How do you grip a helix whose surface changes character at nearly every turn? This site on a DUF29 domain-containing protein from Cyanophyceae sets greasy side chains and a bare glycine among acids, bases and amides. A binder has to cover the nonpolar patch without leaving nearby charges short of partners. Here the binder is a nanobody. All structures and binding outcomes below are computed predictions, not laboratory measurements.

The target sequence: MGREKKNAVVSLLEQIIRHLLLLQYWTGEVEYNRVHPEEEIYSFRVQLRRKITTNLRNYLDSEFDSIYQDALGFVKIKTQNIVYFPPECPYTLEQLLDIDWFPV

The starting nanobody: QLQLQESGPGLVKPSETLSLTCTVSGGSISTSGAHLGWIRQPPGKGLEWIGHISSNGNTYYEPSLENRVTISVDTSKNQFSLKLSSVTAADTAVYYCARYYSKKDEYHRGQGTLVTVSS

Computed backbone of the complex, before any changes:
């Protein structure tokens, strides 16, 4: 398994998680009529689906908590710690890979 | 108790590089799960995320700044830094460094330092 392919799928999954966290938990953004990140999530999921293999999916499973911690760090710093996010990932890998799935 | 303090020049000329250092005291910046970031607040505007670096070295930058920004860590000095190149008046802001430790949900932010871009 190439390191470049592993890094690519990790980055894509982290992007999906961070956008879903912002969509689900940072609701003040909706009050300012900002566009929800659904288009970005769709794009990342399509890209991830094109790259993912059984071996890469297994790798994402093994790195799942680490990938979530990176996404959590991003959203905490971006929202200046005024929004609470779950300390452990509230989504499953199956949910994250599902193009049609959203938390609400 | 962990504290963060920004340092660097308060005045930068247009087209030059803004360079700031964040010194961490009362704890180590190399703690697993720690994320180290930079935020700014331009006059009369809200806070803007600039970027951050994770404990494993992955970097994430605001896309509009990505070509001009570098965040780096010096673990021997317990410091991390921001370089923002080719500055304009639009980069005038109060700059804050921040650290988030996800394992304990611990967030710390510096007091902030004003950087003015002016000729």
């Amino acid at each position: 398994m190439g390191r470049e392919k592993k890094n690519a799928v990790v980055s894509l999954l982290e992007q999906i998680i961070r956008h879903l966290l912002l969509l689900q938990y940072w609701t003040g953004e909706v009050e300012y009529n900002r566009v929800h990140p659904e288009e970005e999530i769709y794009s990342f999921r399509v890209q991830l689906r094109r790259k993912i293999t059984t071996n890469l999916r297994n790798y994402l499973d093994s790195e799942f908590d680490s990938i979530y911690q990176d996404a959590l760090g991003f959203v905490k710093i971006k929202t200046q710690n005024i929004v609470y996010f779950p300390p452990e990932c509230p989504y499953t890998l199956e949910q994250l890979l599902d193009i049609d799935w959203f938390p609400v | 108790q962990l504290q963060l303090q920004e340092s660097g020049p308060g005045l930068v000329k247009p087209s030059e590089t803004l360079s700031l250092t964040c010194t961490v005291s009362g704890g180590s910046i190399s703690t697993s799960g720690a994320h180290l970031g930079w935020i700014r607040q331009p006059p009369g505007k809200g806070l803007e995320w600039i970027g951050h670096i994770s404990s494993n070295g992955n970097t994430y930058y605001e896309p509009s700044l990505e070509n001009r920004v570098t965040i780096s860590v010096d673990t021997s000095k317990n410091q991390f830094s921001l370089k923002l190149s080719s500055v304009t008046a639009a980069d005038t802001a109060v700059y804050y460094c921040a650290r988030y430790y996800s394992k304990k949900d611990e967030y710390h932010r510096g007091q902030g330092t004003l950087v003015t871009v002016s000729s």

Numbering runs sequentially along each chain, not by an antibody scheme. Each trial makes substitutions in the template, meaning the best design so far.

Trial 1 combines H35R in CDR1 with Y60F in CDR2. H35 hydrogen-bonds to the backbone of target Q69 and rests against D70 and G73, while Y60 grazes target E14, R18 and D70. The predicted effect is much weaker binding. No reliable bound arrangement emerges. Arginine may fit poorly so close to the helix, though either substitution could be responsible.

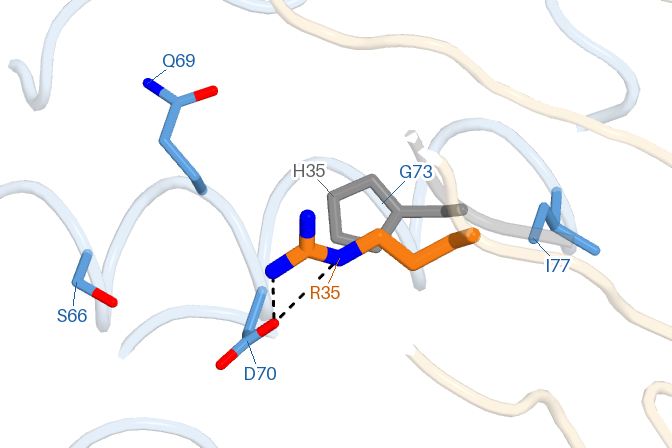
H35R near target Q69, D70 and G73, with the old side chain gray, the new one orange and target residues blue. Here and below, any dashes link polar atoms that lie close in one sampled model; only those that persist from model to model count as bonds in the text.

Trial 2 pairs Y60L, at that same lightly engaged position, with Y107R in CDR3, where the tyrosine lies against target Q80 and N81. The target is predicted to find this a far looser partner. The complex is too uncertain to read, but losing the ring at 107 is one possible cause.

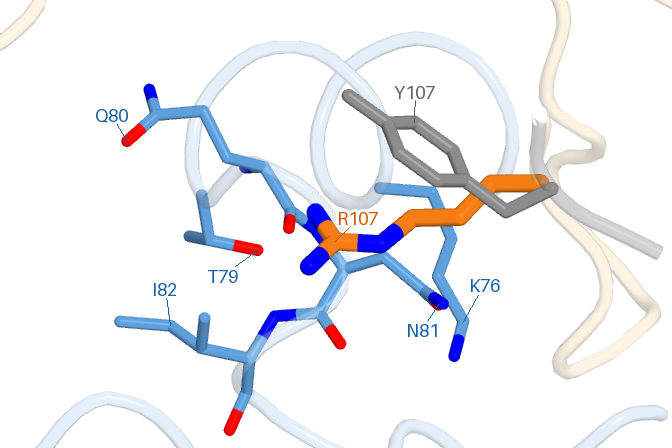
Y107R overlaid on the template's pose, near target Q80 and N81.

Trial 3 makes N58K, Y60D and Y107F. N58 hydrogen-bonds to target D70, and the two tyrosines sit as just described. Put simply, the nanobody is expected to stick more tightly, and this becomes the template.

K58 now forms a salt bridge with target D70, and D60 forms one with target R18, despite the like charge of E14 nearby. F107 covers target I77, Q80 and N81, and the binder's R109 gains a hydrogen bond to Q80. Charge pairing and a preserved ring plausibly help, though their shares cannot be separated.

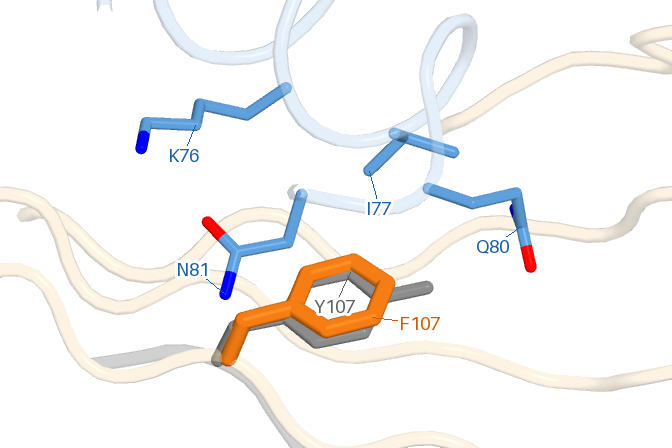
Y107F beside target I77, Q80 and N81.

Trial 4 tries L36S, K58R and D60S, changing a CDR1 leucine that skims target I77 along with both new salt bridge partners. Predicted affinity comes out behind the template. S36 still skims I77, R58 pairs with target E14 and D70, and S60 hydrogen-bonds to R18. These reasonable contacts do not explain the decline.

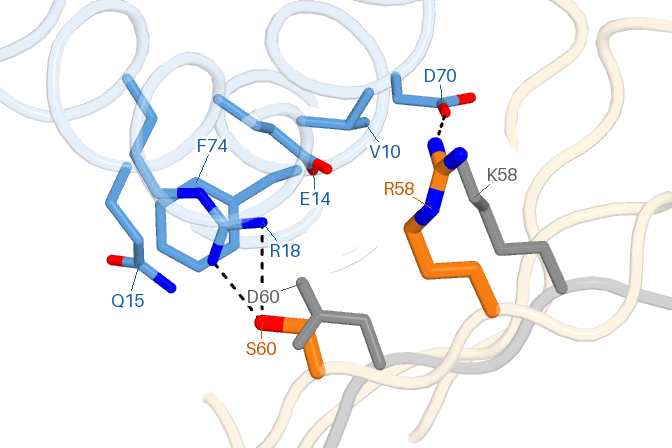
K58R and D60S near target E14, R18 and D70.

Trial 5 replaces the same two charges through K58N and D60S, and adds I29V in CDR1, which has no steady target contact. Modelled binding stays about where it was, and the template is kept. N58 only brushes target D70, while S60 hydrogen-bonds to R18. The two salt bridges thus look dispensable, which points toward L36S or K58R as the trouble in trial 4.

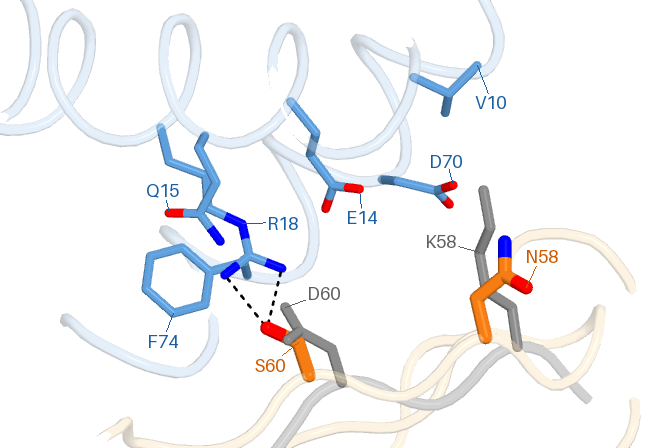
D60S and K58N near target R18 and D70.

Trial 6 brings together G37P, K58R and D105L. G37 just reaches target I77, K58 pairs with target D70, and D105 in CDR3 forms a salt bridge with target K76. The complex is predicted to be far less stable, with no dependable geometry. Proline may distort the backbone, and leucine cannot offset a lysine's charge.

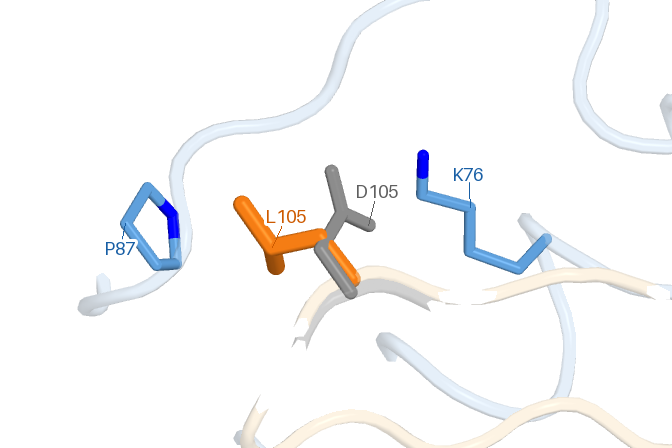
D105L overlaid on the template's pose, near target K76 and P87.

Trial 7 makes H35Q, S102I and F107I. H35 and S102 hydrogen-bond to target Q69, and F107 lies over target I77, Q80 and N81. Binding is expected to get much weaker. The new contacts cannot be trusted, but this is another loss involving removal of the ring at 107.

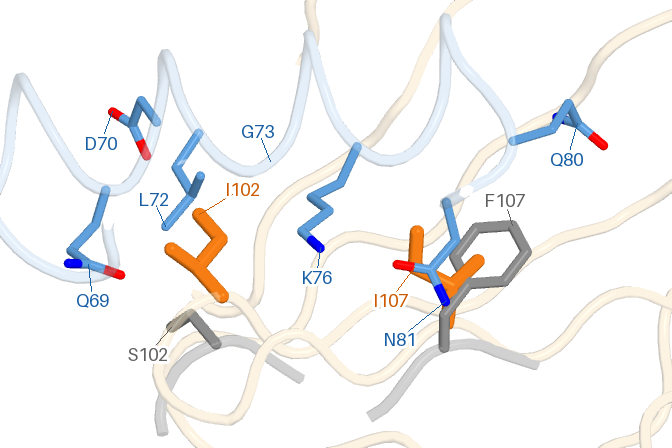
F107I and S102I overlaid on the template's pose, near target Q69, L72, Q80 and N81.

Trial 8 tests G37N, S102T and F107Q, at positions facing target I77, Q69 and the Q80 loop respectively. The target is expected to find this a much looser partner, and no clear docking emerges. Threonine is a modest change, so the lost ring or crowding at 37 seems the likelier cause.

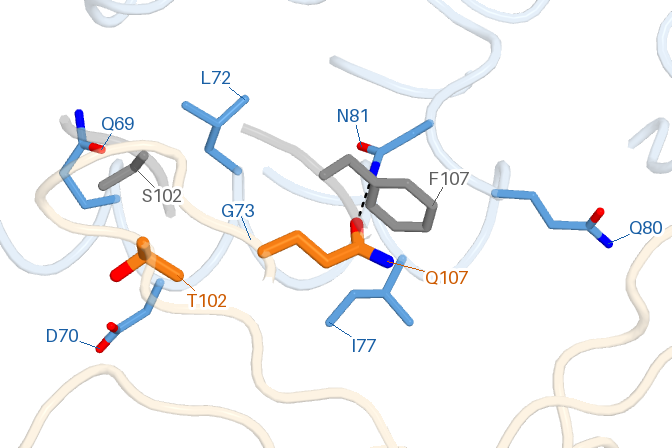
F107Q and S102T near target Q69, Q80 and N81.

Trial 9 combines Y100Q and F107S. In CDR3, Y100 presses on target L72, G73 and K76, while F107 covers the end of that helix. The nanobody is predicted to stick far less tightly and has no settled placement. Two smaller polar side chains probably cannot replace the rings' broad surfaces.

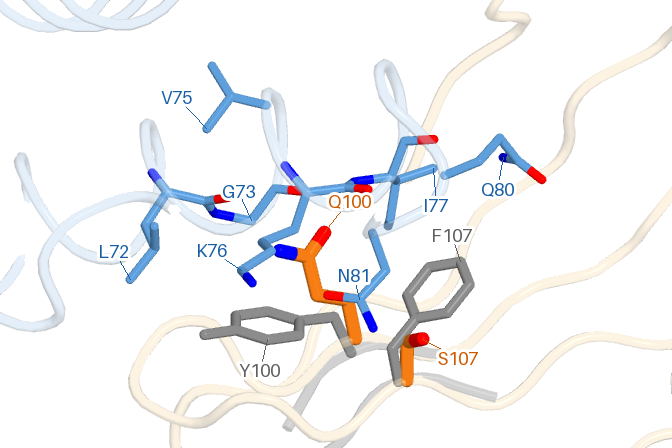
Y100Q and F107S overlaid on the template's pose, near target L72, K76 and Q80.

Trial 10 makes H35L, D60Y and Y100F. H35 and Y100 both meet target G73, and D60 pairs with target R18. Computed affinity comes out far behind, without a credible complex. Each substitution removes a polar feature, so H35's hydrogen bond, D60's charge and Y100's hydroxyl are all candidates.

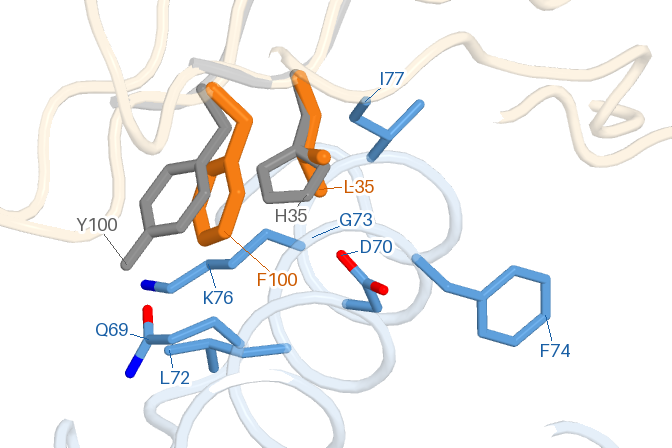
Y100F and H35L overlaid on the template's pose, near target Q69, G73 and K76.

Trial 11 joins Y100F, D105S and F107L. Y100 and D105 both engage target K76, and F107 sits against the Q80 loop. Predicted binding goes down sharply. The arrangement is unresolved, but a weakened hold on K76 would be consistent with trial 6.

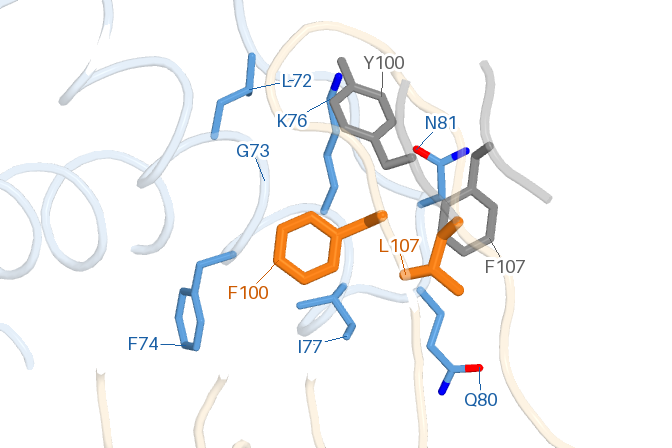
Y100F and F107L near target K76, I77 and Q80.

Trial 12 changes two CDR3 neighbours, Y101N and S102V. Y101 has no lasting target contact, and S102 hydrogen-bonds to target Q69. The modelled complex is more stable, so both substitutions enter the template. V102 nestles against target Q69 and L72, while framework L47 loses its contact with Q80. Nonpolar packing may be worth more here than the hydrogen bond, although N101, still without a steady contact, could act through loop shape.

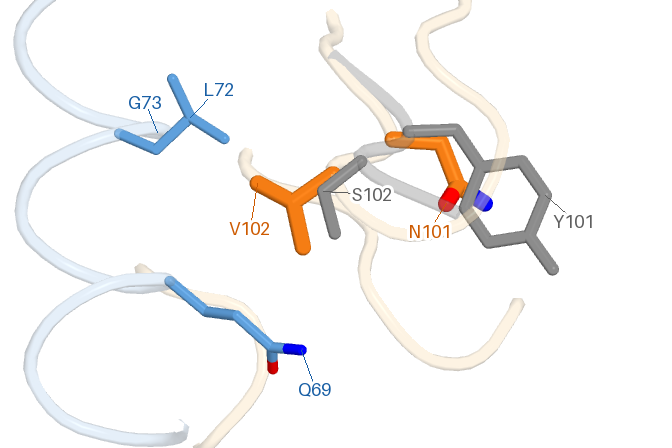
S102V and Y101N with target Q69, L72 and G73.

Trial 13 tries L36V, Y100D and D105E. L36 skims target I77, Y100 rests on target G73 and K76, and D105 pairs with that lysine. The computed effect is much weaker binding, and no trustworthy pose results. Extra negative charge near K76 apparently cannot make up for the ring, though the other substitutions may contribute.

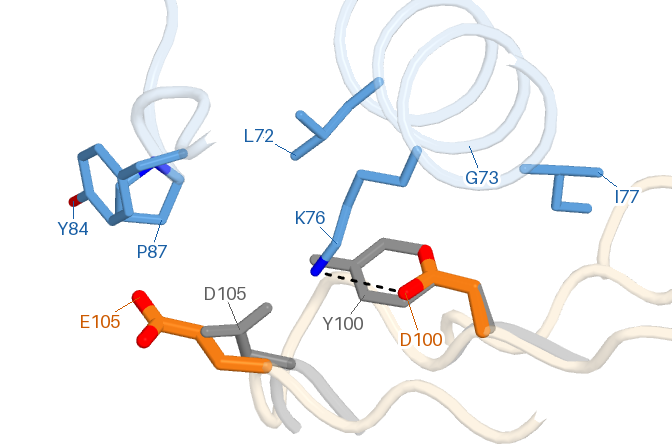
Y100D and D105E near target G73 and K76.

Trial 14 pairs N56H, at a CDR2 position brushing target D70, with Y100W over target G73 and K76. The target is predicted to find this a far looser partner. The contacts are uncertain, but if position 100 is responsible, being aromatic is not enough, and tryptophan may be too bulky.

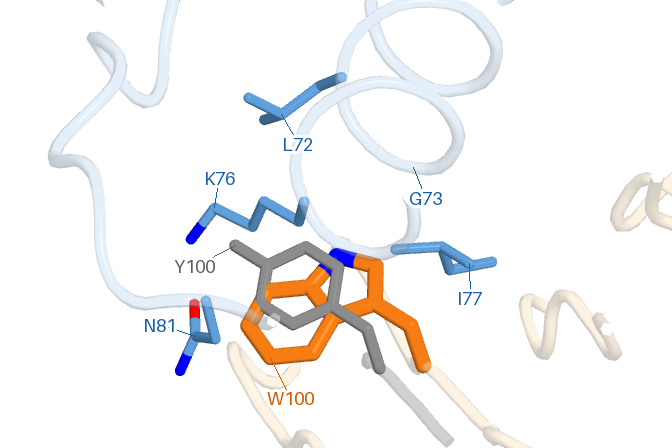
Y100W near target L72, G73 and K76.

Trial 15 introduces A98L, V102L and F107L. A98 makes no steady target contact, V102 meets target Q69 and L72, and F107 meets target Q80 and N81. The nanobody is expected to stick much less tightly, with no convincing fit. All three positions stay nonpolar, which suggests that shape matters beyond greasiness.

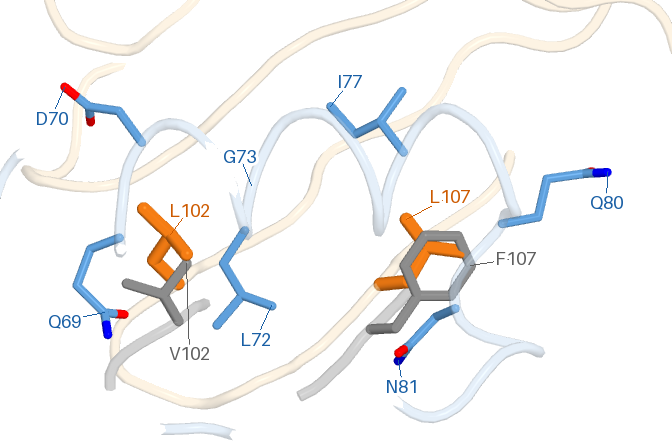
F107L and V102L near target Q69, L72, Q80 and N81.

Trial 16 makes T31S, K58D and D60N. In this template neither T31 nor K58 holds a steady contact, while D60 pairs with target R18. Predicted affinity comes out behind. S31 and D58 remain unengaged, and N60 hydrogen-bonds to R18. Since trial 5 tolerates neutral residues at 58 and 60, an acid at 58 may be unwelcome near target E14 and D70.

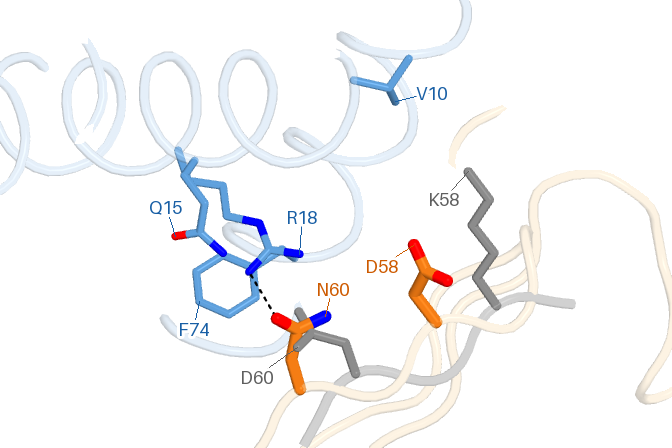
D60N and K58D near target Q15, R18 and F74.

Trial 17 combines H52N, Y100Q and F107D. H52 in CDR2 leans on target F74 and I77, Y100 on G73 and K76, and F107 on Q80 and N81. Computed binding falls steeply, leaving no interpretable interface. Removing three rings probably strips away too much packing.

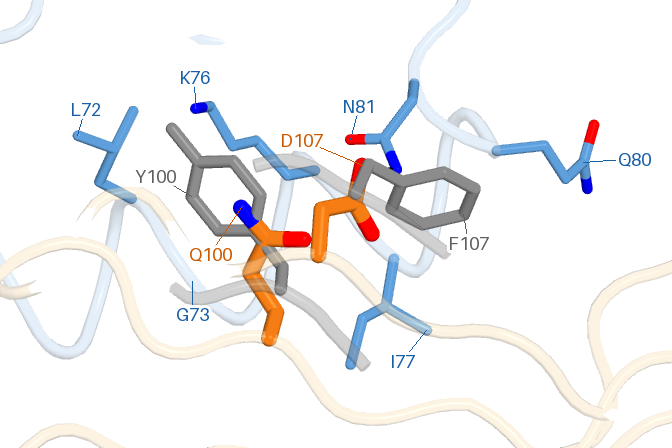
Y100Q and F107D near target G73, K76, Q80 and N81.

Trial 18 tests I29V, S54N and K103E. I29 has no steady contact, S54 in CDR2 grazes target D70, and K103 in CDR3 grazes target Q69. The complex is predicted to be more stable, and all three are carried forward.

N54 hydrogen-bonds to target D70, and the binder's K58 regains its salt bridge there as H35 loses its packing against that residue. V29 and E103 engage no more than their predecessors. Asparagine's longer reach is an appealing explanation, but it is not tested alone.

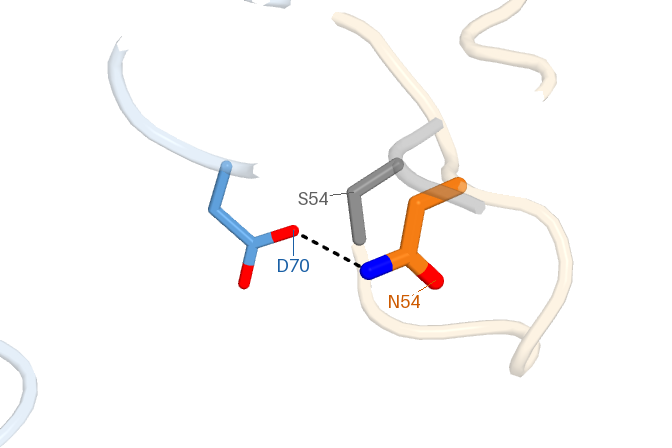
S54N beside target D70.

Trial 19 makes H35Y, K58S and V102S. H35 now rests on target G73, K58 bridges target E14 and D70, and V102 covers target Q69 and L72. Binding is predicted to get weaker, so the template stands. Y35 gains hydrogen bonds to target Q69 and D70, but S58 loses the salt bridges, S102 scarcely reaches Q69, and the binder's N54 lets go of D70. Those losses seem to outweigh the tyrosine's gains.

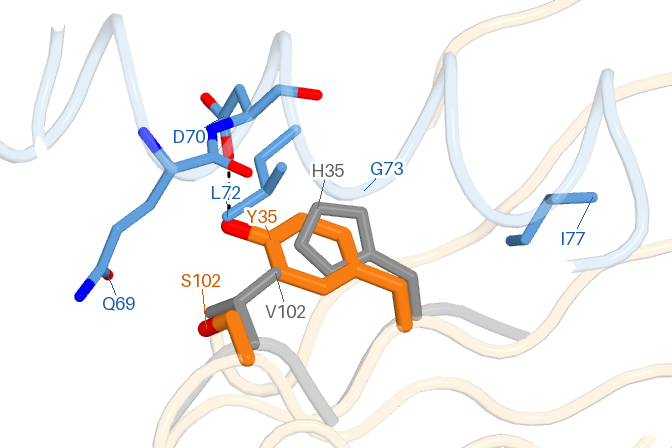
H35Y and V102S near target Q69, D70, L72 and G73.

The best design is the one from trial 18, predicted to bind far better than the start, with an interface modelled at moderate confidence. It carries I29V, S54N, N58K, Y60D, Y101N, S102V, K103E and Y107F.

Its sequence: QLQLQESGPGLVKPSETLSLTCTVSGGSVSTSGAHLGWIRQPPGKGLEWIGHINSNGKTDYEPSLENRVTISVDTSKNQFSLKLSSVTAADTAVYYCARYNVEKDEFHRGQGTLVTVSS

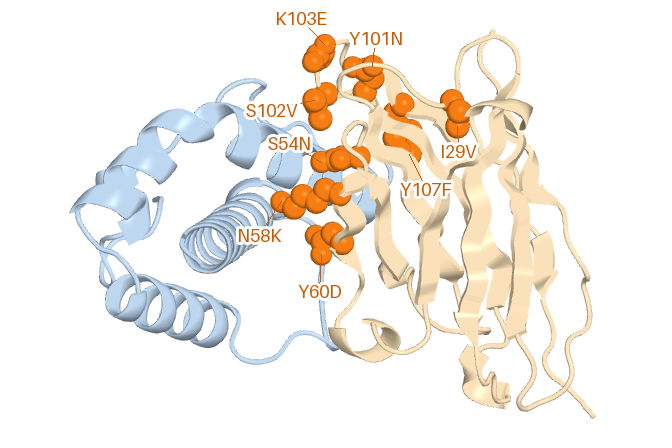
The final complex, with the target pale blue, the binder pale orange and side chains that differ from the start as orange spheres.

For this target, the predictions favor a binder that lays rings along the helix and the loop after it. Binder H35 and Y100 cover target G73, W49 and H52 meet target F74, and F107 lies on target Q80 and N81, with framework I39 and R109 also reaching Q80. Keep tyrosine at 100, an aromatic ring at 107 and aspartate at 105 opposite target K76. Every variant departing from these has much weaker predicted binding, although each also carries other substitutions.

Around that core, the predictions favor a compact nonpolar valine at 102 against target Q69 and L72, and a hydrogen-bonding asparagine at 54 for target D70. Lysine at 58 and aspartate at 60 complement target D70 and R18, though neutral polar residues there can do about as well. The predictions argue against an acid at 58, replacing the glycine at 37, and assuming that any hydrophobic side chain can stand in for a ring.